Biochemist: The target is the putative Se/S carrier protein-like domain-containing protein from Eubacteriales.

Target sequence: MANSENLFVTFYTTAEAMATEEACKSRNIEGKLVPVPRVLSAGCGISWKGNSKDKDITEQALKEDDIEWEEIAIL

Starting binder: GYSARVRVIDKDGNIYEEFELKDEEYSYDNVFYKGGFLLYVKDDEYYSNGEKISKKEAKKAIEIFYPGYDVEIEELN

Folding the sequences together gives this model.
Amino acid sequence: MANSENLFVTFYTTAEAMATEEACKSRNIEGKLVPVPRVLSAGCGISWKGNSKDKDITEQALKEDDIEWEEIAIL
Amino acid sequence: GYSARVRVIDKDGNIYEEFELKDEEYSYDNVFYKGGFLLYVKDDEYYSNGEKISKKEAKKAIEIFYPGYDVEIEELN
Repeated sequence: MANSENLFVTFYTTAEAMATEEACKSRNIEGKLVPVPRVLSAGCGISWKGNSKDKDITEQALKEDDIEWEEIAIL
Repeated sequence: GYSARVRVIDKDGNIYEEFELKDEEYSYDNVFYKGGFLLYVKDDEYYSNGEKISKKEAKKAIEIFYPGYDVEIEELN
């Protein structure tokens, strides 16, 4: 239960990462921007770290705001 | 071109780390690079992985790599 808590989204650009933070904040989706975890080692180097339970609403927020992303992973 | 001096400041107001972003060729010492994130200056503008960004965005991006610290950027002419 506690070990499957983190959602990570990686991006191609810093702009995508910044836009994702704004999109999530406006929808009260918890999380923050963090460096990309080593196991992912992808994208622009900045990722969104949120809760795994929020995967679907986070993905919907990205689609609604036309934000492209590289990868969504649960770690 | 110009350079920008970056100071990473702890909660007590002390400089934890200080470095410069310089508009010069052929030196990794002139950029901020961590874990795939590249930040540099060129022609008086800030760039992240080839994308032009604002000073405010540069500050925020660096802060992501120094949680709990404040970041100041001083532009040098």

Structural biologist: Every structure and binding outcome here is computed, and none is measured.

Biochemist: The first mutant changes binder Asn49 to Phe and Lys60 to Met. Asn49 grazes target Cys44, while Lys60 lies against target Met18 and forms a salt bridge with Glu21. Does this weaken binding?

Structural biologist: Yes, it is predicted to, and the binder has no reliable placement. Losing the salt bridge may matter, but either substitution could be responsible. The starting design remains our reference.

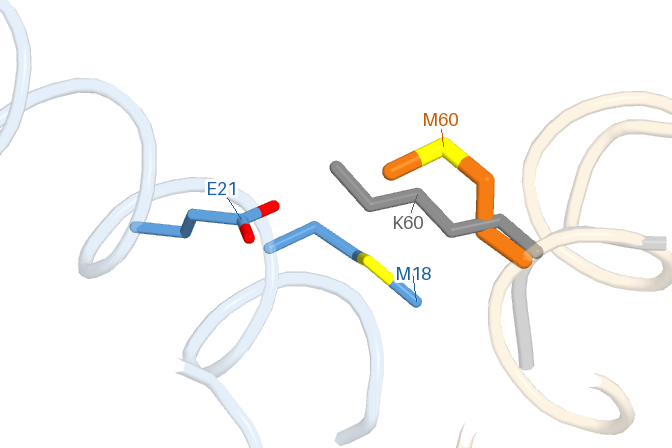
Lys60 to Met near target Met18 and Glu21, with the old side chain gray, the new one orange and target residues blue. In every panel, a dashed line is a polar contact in that particular model; the description keeps to bonds found in a majority of the models.

Biochemist: Ile64, on the binder's helix, nestles against target Leu33, Val34, Pro35 and Ile46. Is the binder worse after Ile64 to Val?

Structural biologist: Yes, predicted binding is worse, and the pose is uncertain. Valine is one carbon shorter and may underfill this hydrophobic patch.

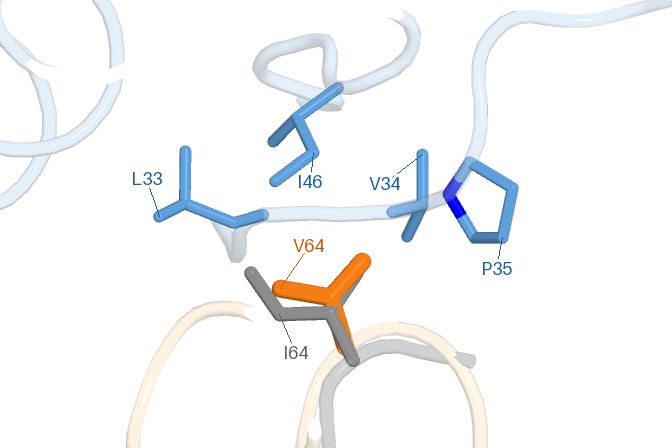
Ile64 to Val beside target Leu33, Val34, Pro35 and Ile46.

Biochemist: Binder loop residues Glu25 and Gly68 make no lasting target contact. Tell me plainly whether Glu25 to Lys with Gly68 to Glu helps or harms.

Structural biologist: It helps predicted binding, so this becomes the reference. Neither new residue engages the target, and the contacts don't explain the gain.

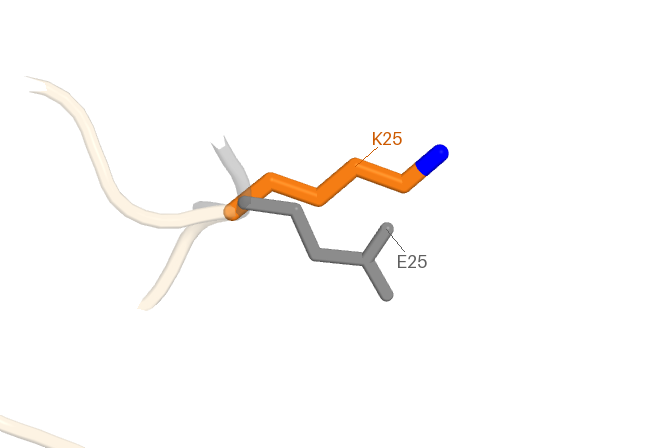
Binder Glu25 to Lys, with no target residue near enough to draw.

Biochemist: Binder loop residue Glu51 hydrogen-bonds to the backbone of target Thr14, and Ile64 covers the hydrophobic patch. Should Glu51 to Asp with Ile64 to Leu bind worse than the reference?

Structural biologist: Yes, worse in the prediction. Asp51 only brushes target Thr13. Leu64 keeps target Leu33 and Ile46 but loses Val34 and Pro35, and binder Phe65 slips off Ile46. Shorter reach at 51 and altered branching at 64 could both contribute.

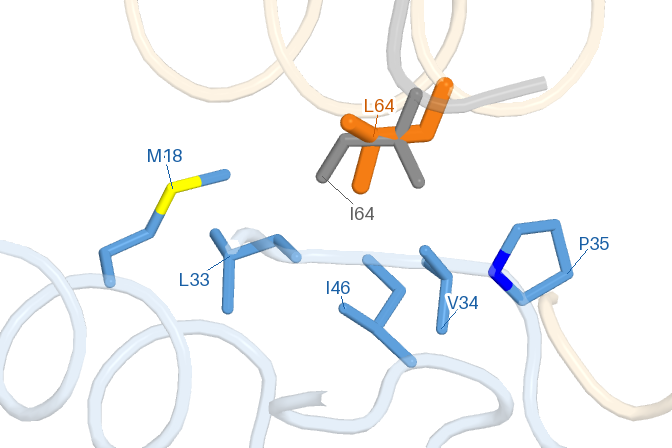
Ile64 to Leu among target Met18, Leu33, Val34, Pro35 and Ile46.

Biochemist: Binder Gly50 has no stable target partner, while Lys60 meets target Met18 and Glu21. Does Gly50 to Ala with Lys60 to His weaken binding?

Structural biologist: No, it strengthens predicted binding, and both carry forward. Ala50 stays clear of the target. His60 rests on Met18 and Glu21, hydrogen-bonding to the glutamate. Its ring may suit this partly greasy, partly polar spot, though alanine could also steady the loop.

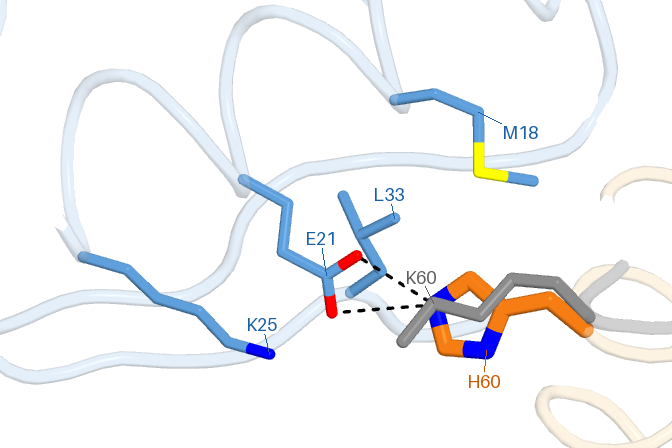
Lys60 to His near target Met18, Glu21, Lys25 and Leu33.

Biochemist: Glu57, on the binder's helix, just skims target Met18. Is the binder worse after Glu57 to Met?

Structural biologist: No, it is expected to bind better and becomes the reference. Met57 settles against target Thr14 and Ala15, and binder Glu51 gains contact with target Thr13. A flexible, nonpolar chain probably covers these small helix residues better than a charged one.

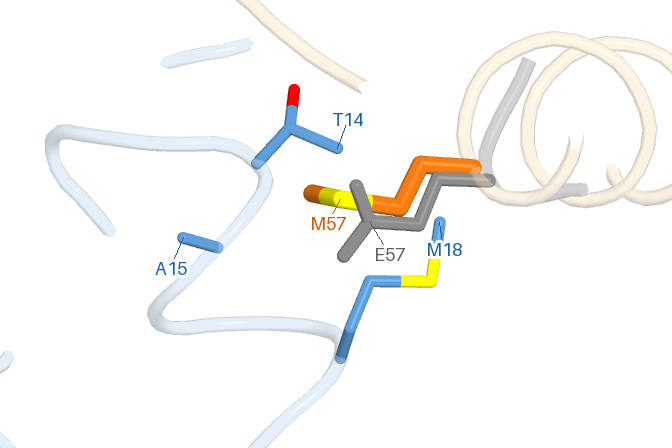
Glu57 to Met beside target Thr14, Ala15 and Met18.

Biochemist: Does Ile64 to Asp help or harm, where the isoleucine sits on target Leu33, Val34, Pro35 and Ile46?

Structural biologist: It harms predicted binding greatly, leaving no dependable pose. Burying a carboxylate against nonpolar side chains is likely costly.

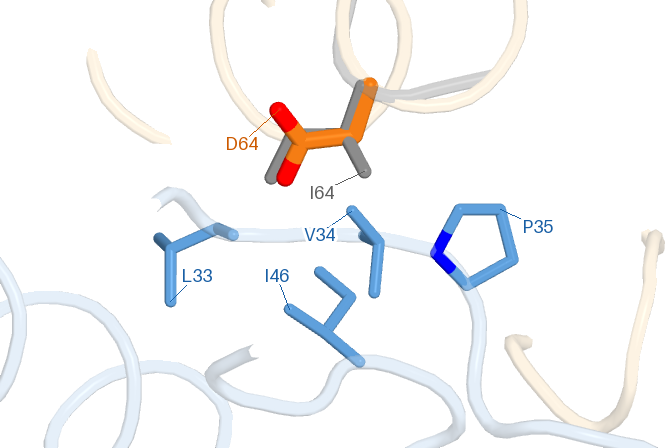
Ile64 to Asp, overlaid on the earlier pose, with target Leu33, Val34, Pro35 and Ile46.

Biochemist: Binder Glu51 now touches target Thr13 and Thr14 and hydrogen-bonds to the backbone of Thr14 and Ala15. Binder Ala61 grazes target Met18 and Ile46. For deciding what to keep, should Glu51 to Ala with Ala61 to Leu bind worse?

Structural biologist: Yes, far worse by prediction. Ala51 loses those contacts. Leu61 reaches target Thr14 and Met18, as do binder Ser48 and Ile53 respectively, but Met57 leaves Thr14 and Ala15, and His60 leaves Met18. Lost hydrogen bonds, crowding by leucine, or both may be responsible.

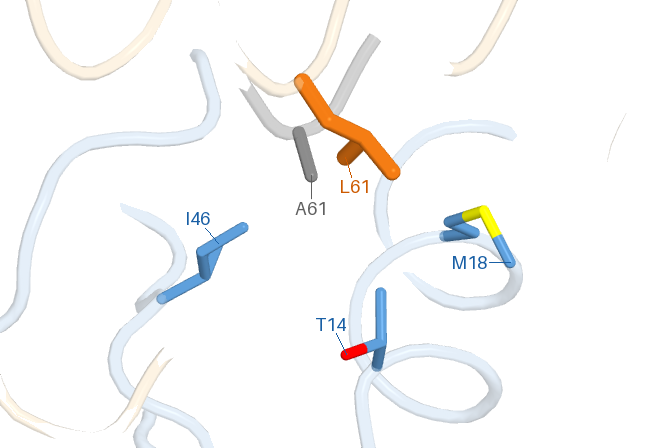
Ala61 to Leu near target Thr14, Met18 and Ile46.

Biochemist: Binder Gly36 brushes the target loop from Ala42 to Gly45, and Met57 covers target Thr14 and Ala15. Does Gly36 to Asn with Met57 to Glu weaken binding?

Structural biologist: Yes, in the model it does. Asn36 touches target Ala42 and hydrogen-bonds to the Gly43 backbone, but Glu57 only skims Met18. Binder Phe37 loses target Gly45, and Glu51 loses Thr13. Undoing the helpful methionine could be enough, so asparagine's effect is unclear.

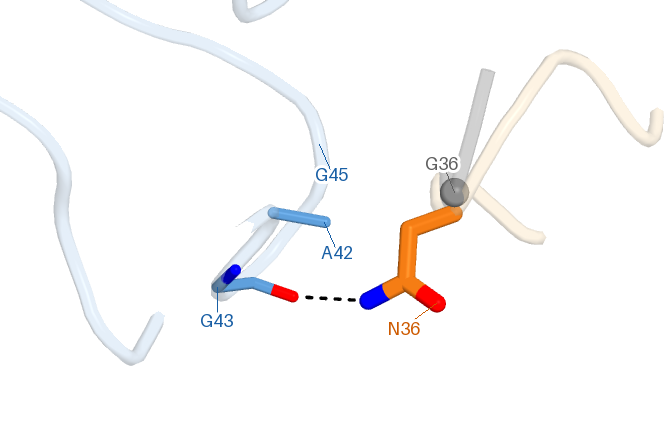
Gly36 to Asn beside target Ala42, Gly43 and Gly45.

Biochemist: Is the binder worse with just Met57 to Leu, at that same contact with target Thr14 and Ala15?

Structural biologist: Yes, computed binding is worse. Leu57 lies against target Met18 instead, and binder Glu51 again loses Thr13. Being hydrophobic seems insufficient, and methionine's unbranched reach probably matters.

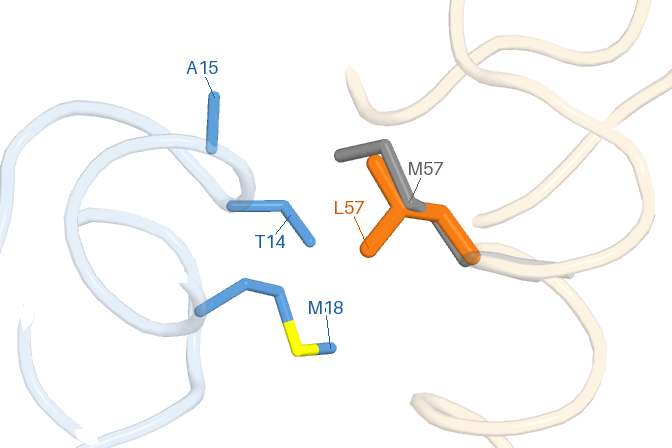
Met57 to Leu near target Thr14, Ala15 and Met18.

Biochemist: Binder Met57 covers target Thr14 and Ala15, and His60 engages target Met18 and Glu21. Plainly, does Met57 to Tyr with His60 to Arg help or harm?

Structural biologist: It harms, according to the prediction. Tyr57 touches Ala15 and Met18 but misses Thr14. Arg60 keeps Met18 and forms a salt bridge with Glu21. Either larger side chain may fit less neatly.

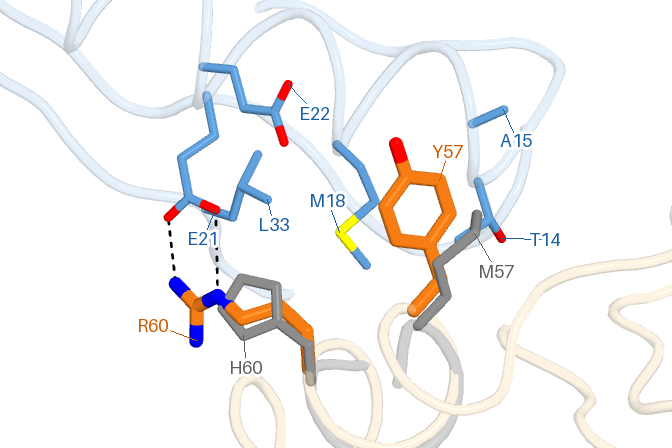
Met57 to Tyr and His60 to Arg among target Thr14, Ala15, Met18, Glu21, Glu22 and Leu33.

Biochemist: Binder Gly36 borders the target's Ala42 to Gly45 loop, and Ile64 fills the hydrophobic patch. Should Gly36 to Arg with Ile64 to Arg bind worse than the reference?

Structural biologist: Yes, predicted binding is far worse, with no trustworthy arrangement. A bulky charge on the patch is a plausible cause, though Arg36 might also crowd the loop.

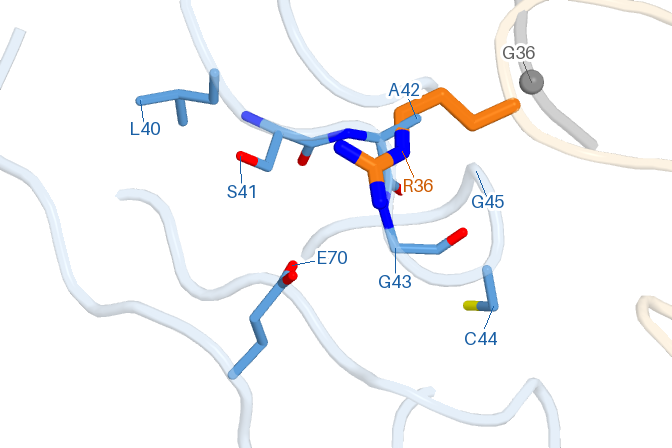
Gly36 to Arg, overlaid on the earlier pose, near target Leu40 through Gly45 and Glu70.

Biochemist: Does Ile64 to Gly, removing the side chain that meets target Leu33, Val34, Pro35 and Ile46, weaken binding?

Structural biologist: Yes, severely in the prediction, and the pose is unresolved. Glycine presumably leaves the patch uncovered and may loosen the binder's helix.

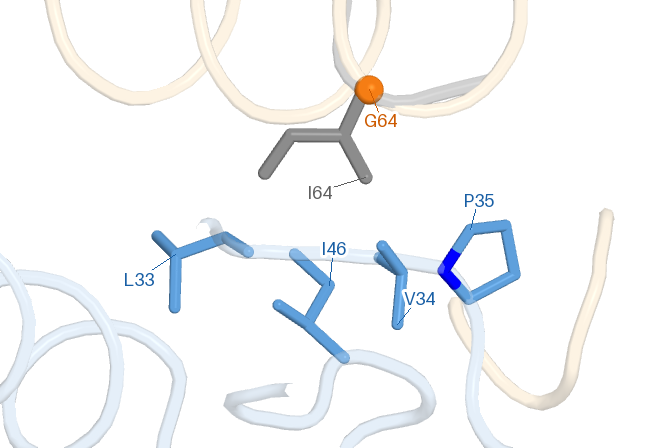
Ile64 to Gly, overlaid on the earlier pose, with target Leu33, Val34, Pro35 and Ile46.

Biochemist: Phe37, on a binder strand, lies over target Gly45 and Ile46. Is the binder worse after Phe37 to His?

Structural biologist: Yes, modelled binding is worse. His37 keeps Ile46 and hydrogen-bonds to the target's Cys44 backbone, but loses Gly45. The new bond apparently cannot replace a larger, nonpolar ring.

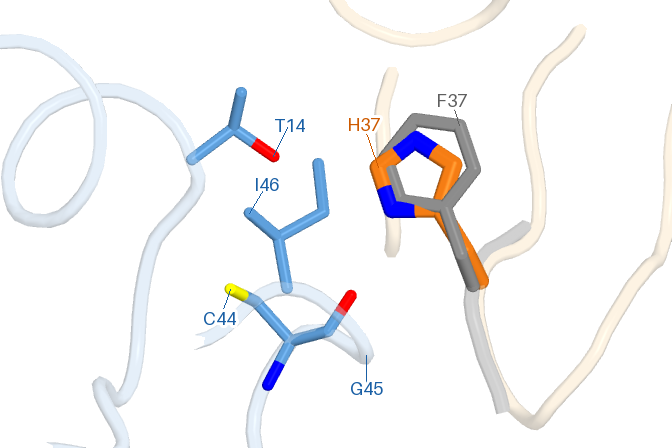
Phe37 to His beside target Thr14, Cys44, Gly45 and Ile46.

Biochemist: Binder His60 meets target Met18 and Glu21, while Phe65, on the same helix, rests on target Pro35 and Ile46. Does His60 to Lys with Phe65 to Arg help or harm?

Structural biologist: It harms predicted binding badly, and no convincing pose emerges. Earlier designs dock with Lys60, so I suspect the charge at 65, though this mutant cannot separate them.

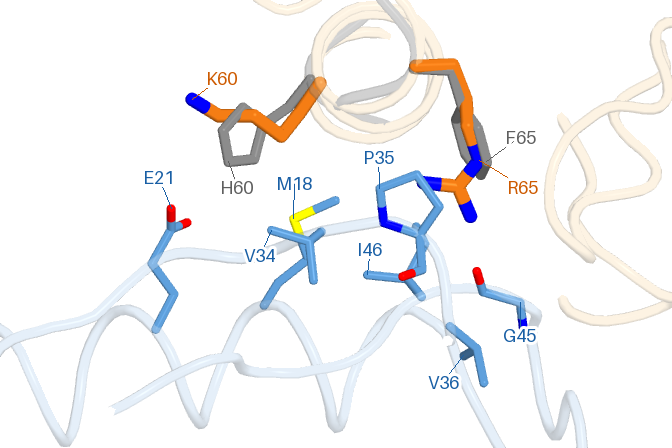
His60 to Lys and Phe65 to Arg, overlaid on the earlier pose, near target Met18, Glu21, Val34, Pro35, Val36, Gly45 and Ile46.

Biochemist: Binder loop residue Gly35 lightly touches target Ala42 and Gly45. Should we expect Gly35 to Leu to bind worse?

Structural biologist: Yes, it is predicted to bind worse than the reference. Leu35 finds no lasting target contact. The loop may need a backbone shape that glycine adopts more easily.

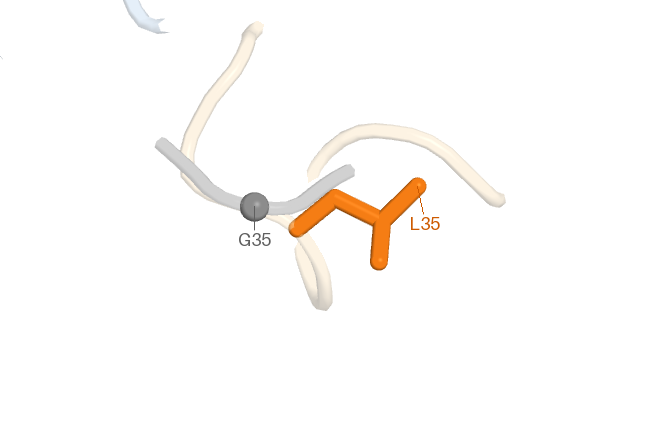
Gly35 to Leu, with no target residue near enough to draw.

Biochemist: Binder Phe37 covers target Gly45 and Ile46, and Phe65 covers target Pro35 and Ile46. Does Phe37 to Ile with Phe65 to Trp weaken binding?

Structural biologist: Yes, the predicted loss is large. Ile37 keeps its partners, while Trp65 retains Pro35 but loses Ile46. Tryptophan may be too bulky, although losing the ring at 37 could also count.

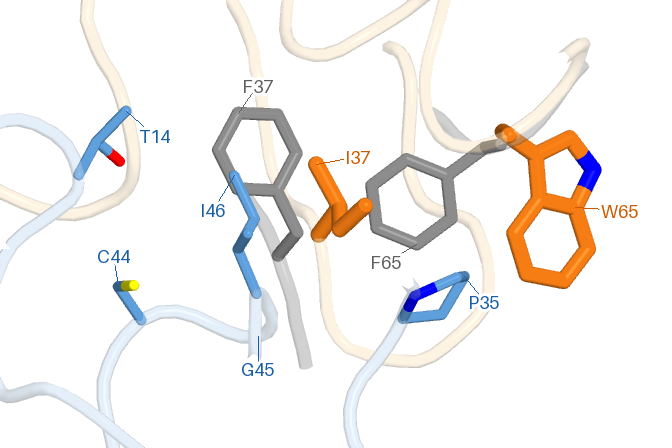
Phe37 to Ile and Phe65 to Trp among target Thr14, Pro35, Cys44, Gly45 and Ile46.

Biochemist: Which design is best overall?

Structural biologist: The one carrying Glu25 to Lys, Gly50 to Ala, Glu57 to Met, Lys60 to His and Gly68 to Glu. Its predicted binding is far better than the starting design's, with a confidently modelled interface.

Final binder: GYSARVRVIDKDGNIYEEFELKDEKYSYDNVFYKGGFLLYVKDDEYYSNAEKISKKMAKHAIEIFYPEYDVEIEELN

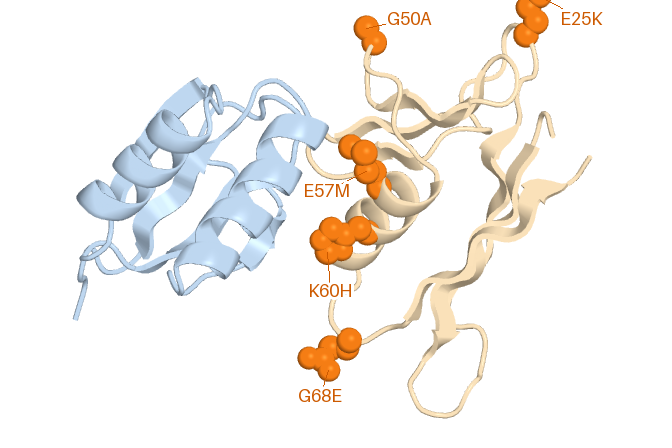
The final complex, with the target pale blue, the binder pale orange and side chains changed from the start as orange spheres.

Biochemist: What does this target want from a binder?

Structural biologist: The predictions favor closely fitted nonpolar side chains over target Leu33, Val34, Pro35, Gly45 and Ile46, supplied by binder Ile64, Phe37 and Phe65. Along the target's helix, they favor flexible Met57 against Thr14 and Ala15, and His60 against Met18 and Glu21. Binder Ser48 hydrogen-bonds to target Thr14, and Glu51 is long enough to reach the Thr14 and Ala15 backbone.

They argue against shrinking or charging binder position 64, making 37 polar, or putting leucine at 35 or 57. More tentatively, since these changes come only in pairs, they disfavor shortening Glu51, enlarging Ala61, or replacing Gly36 or Phe65.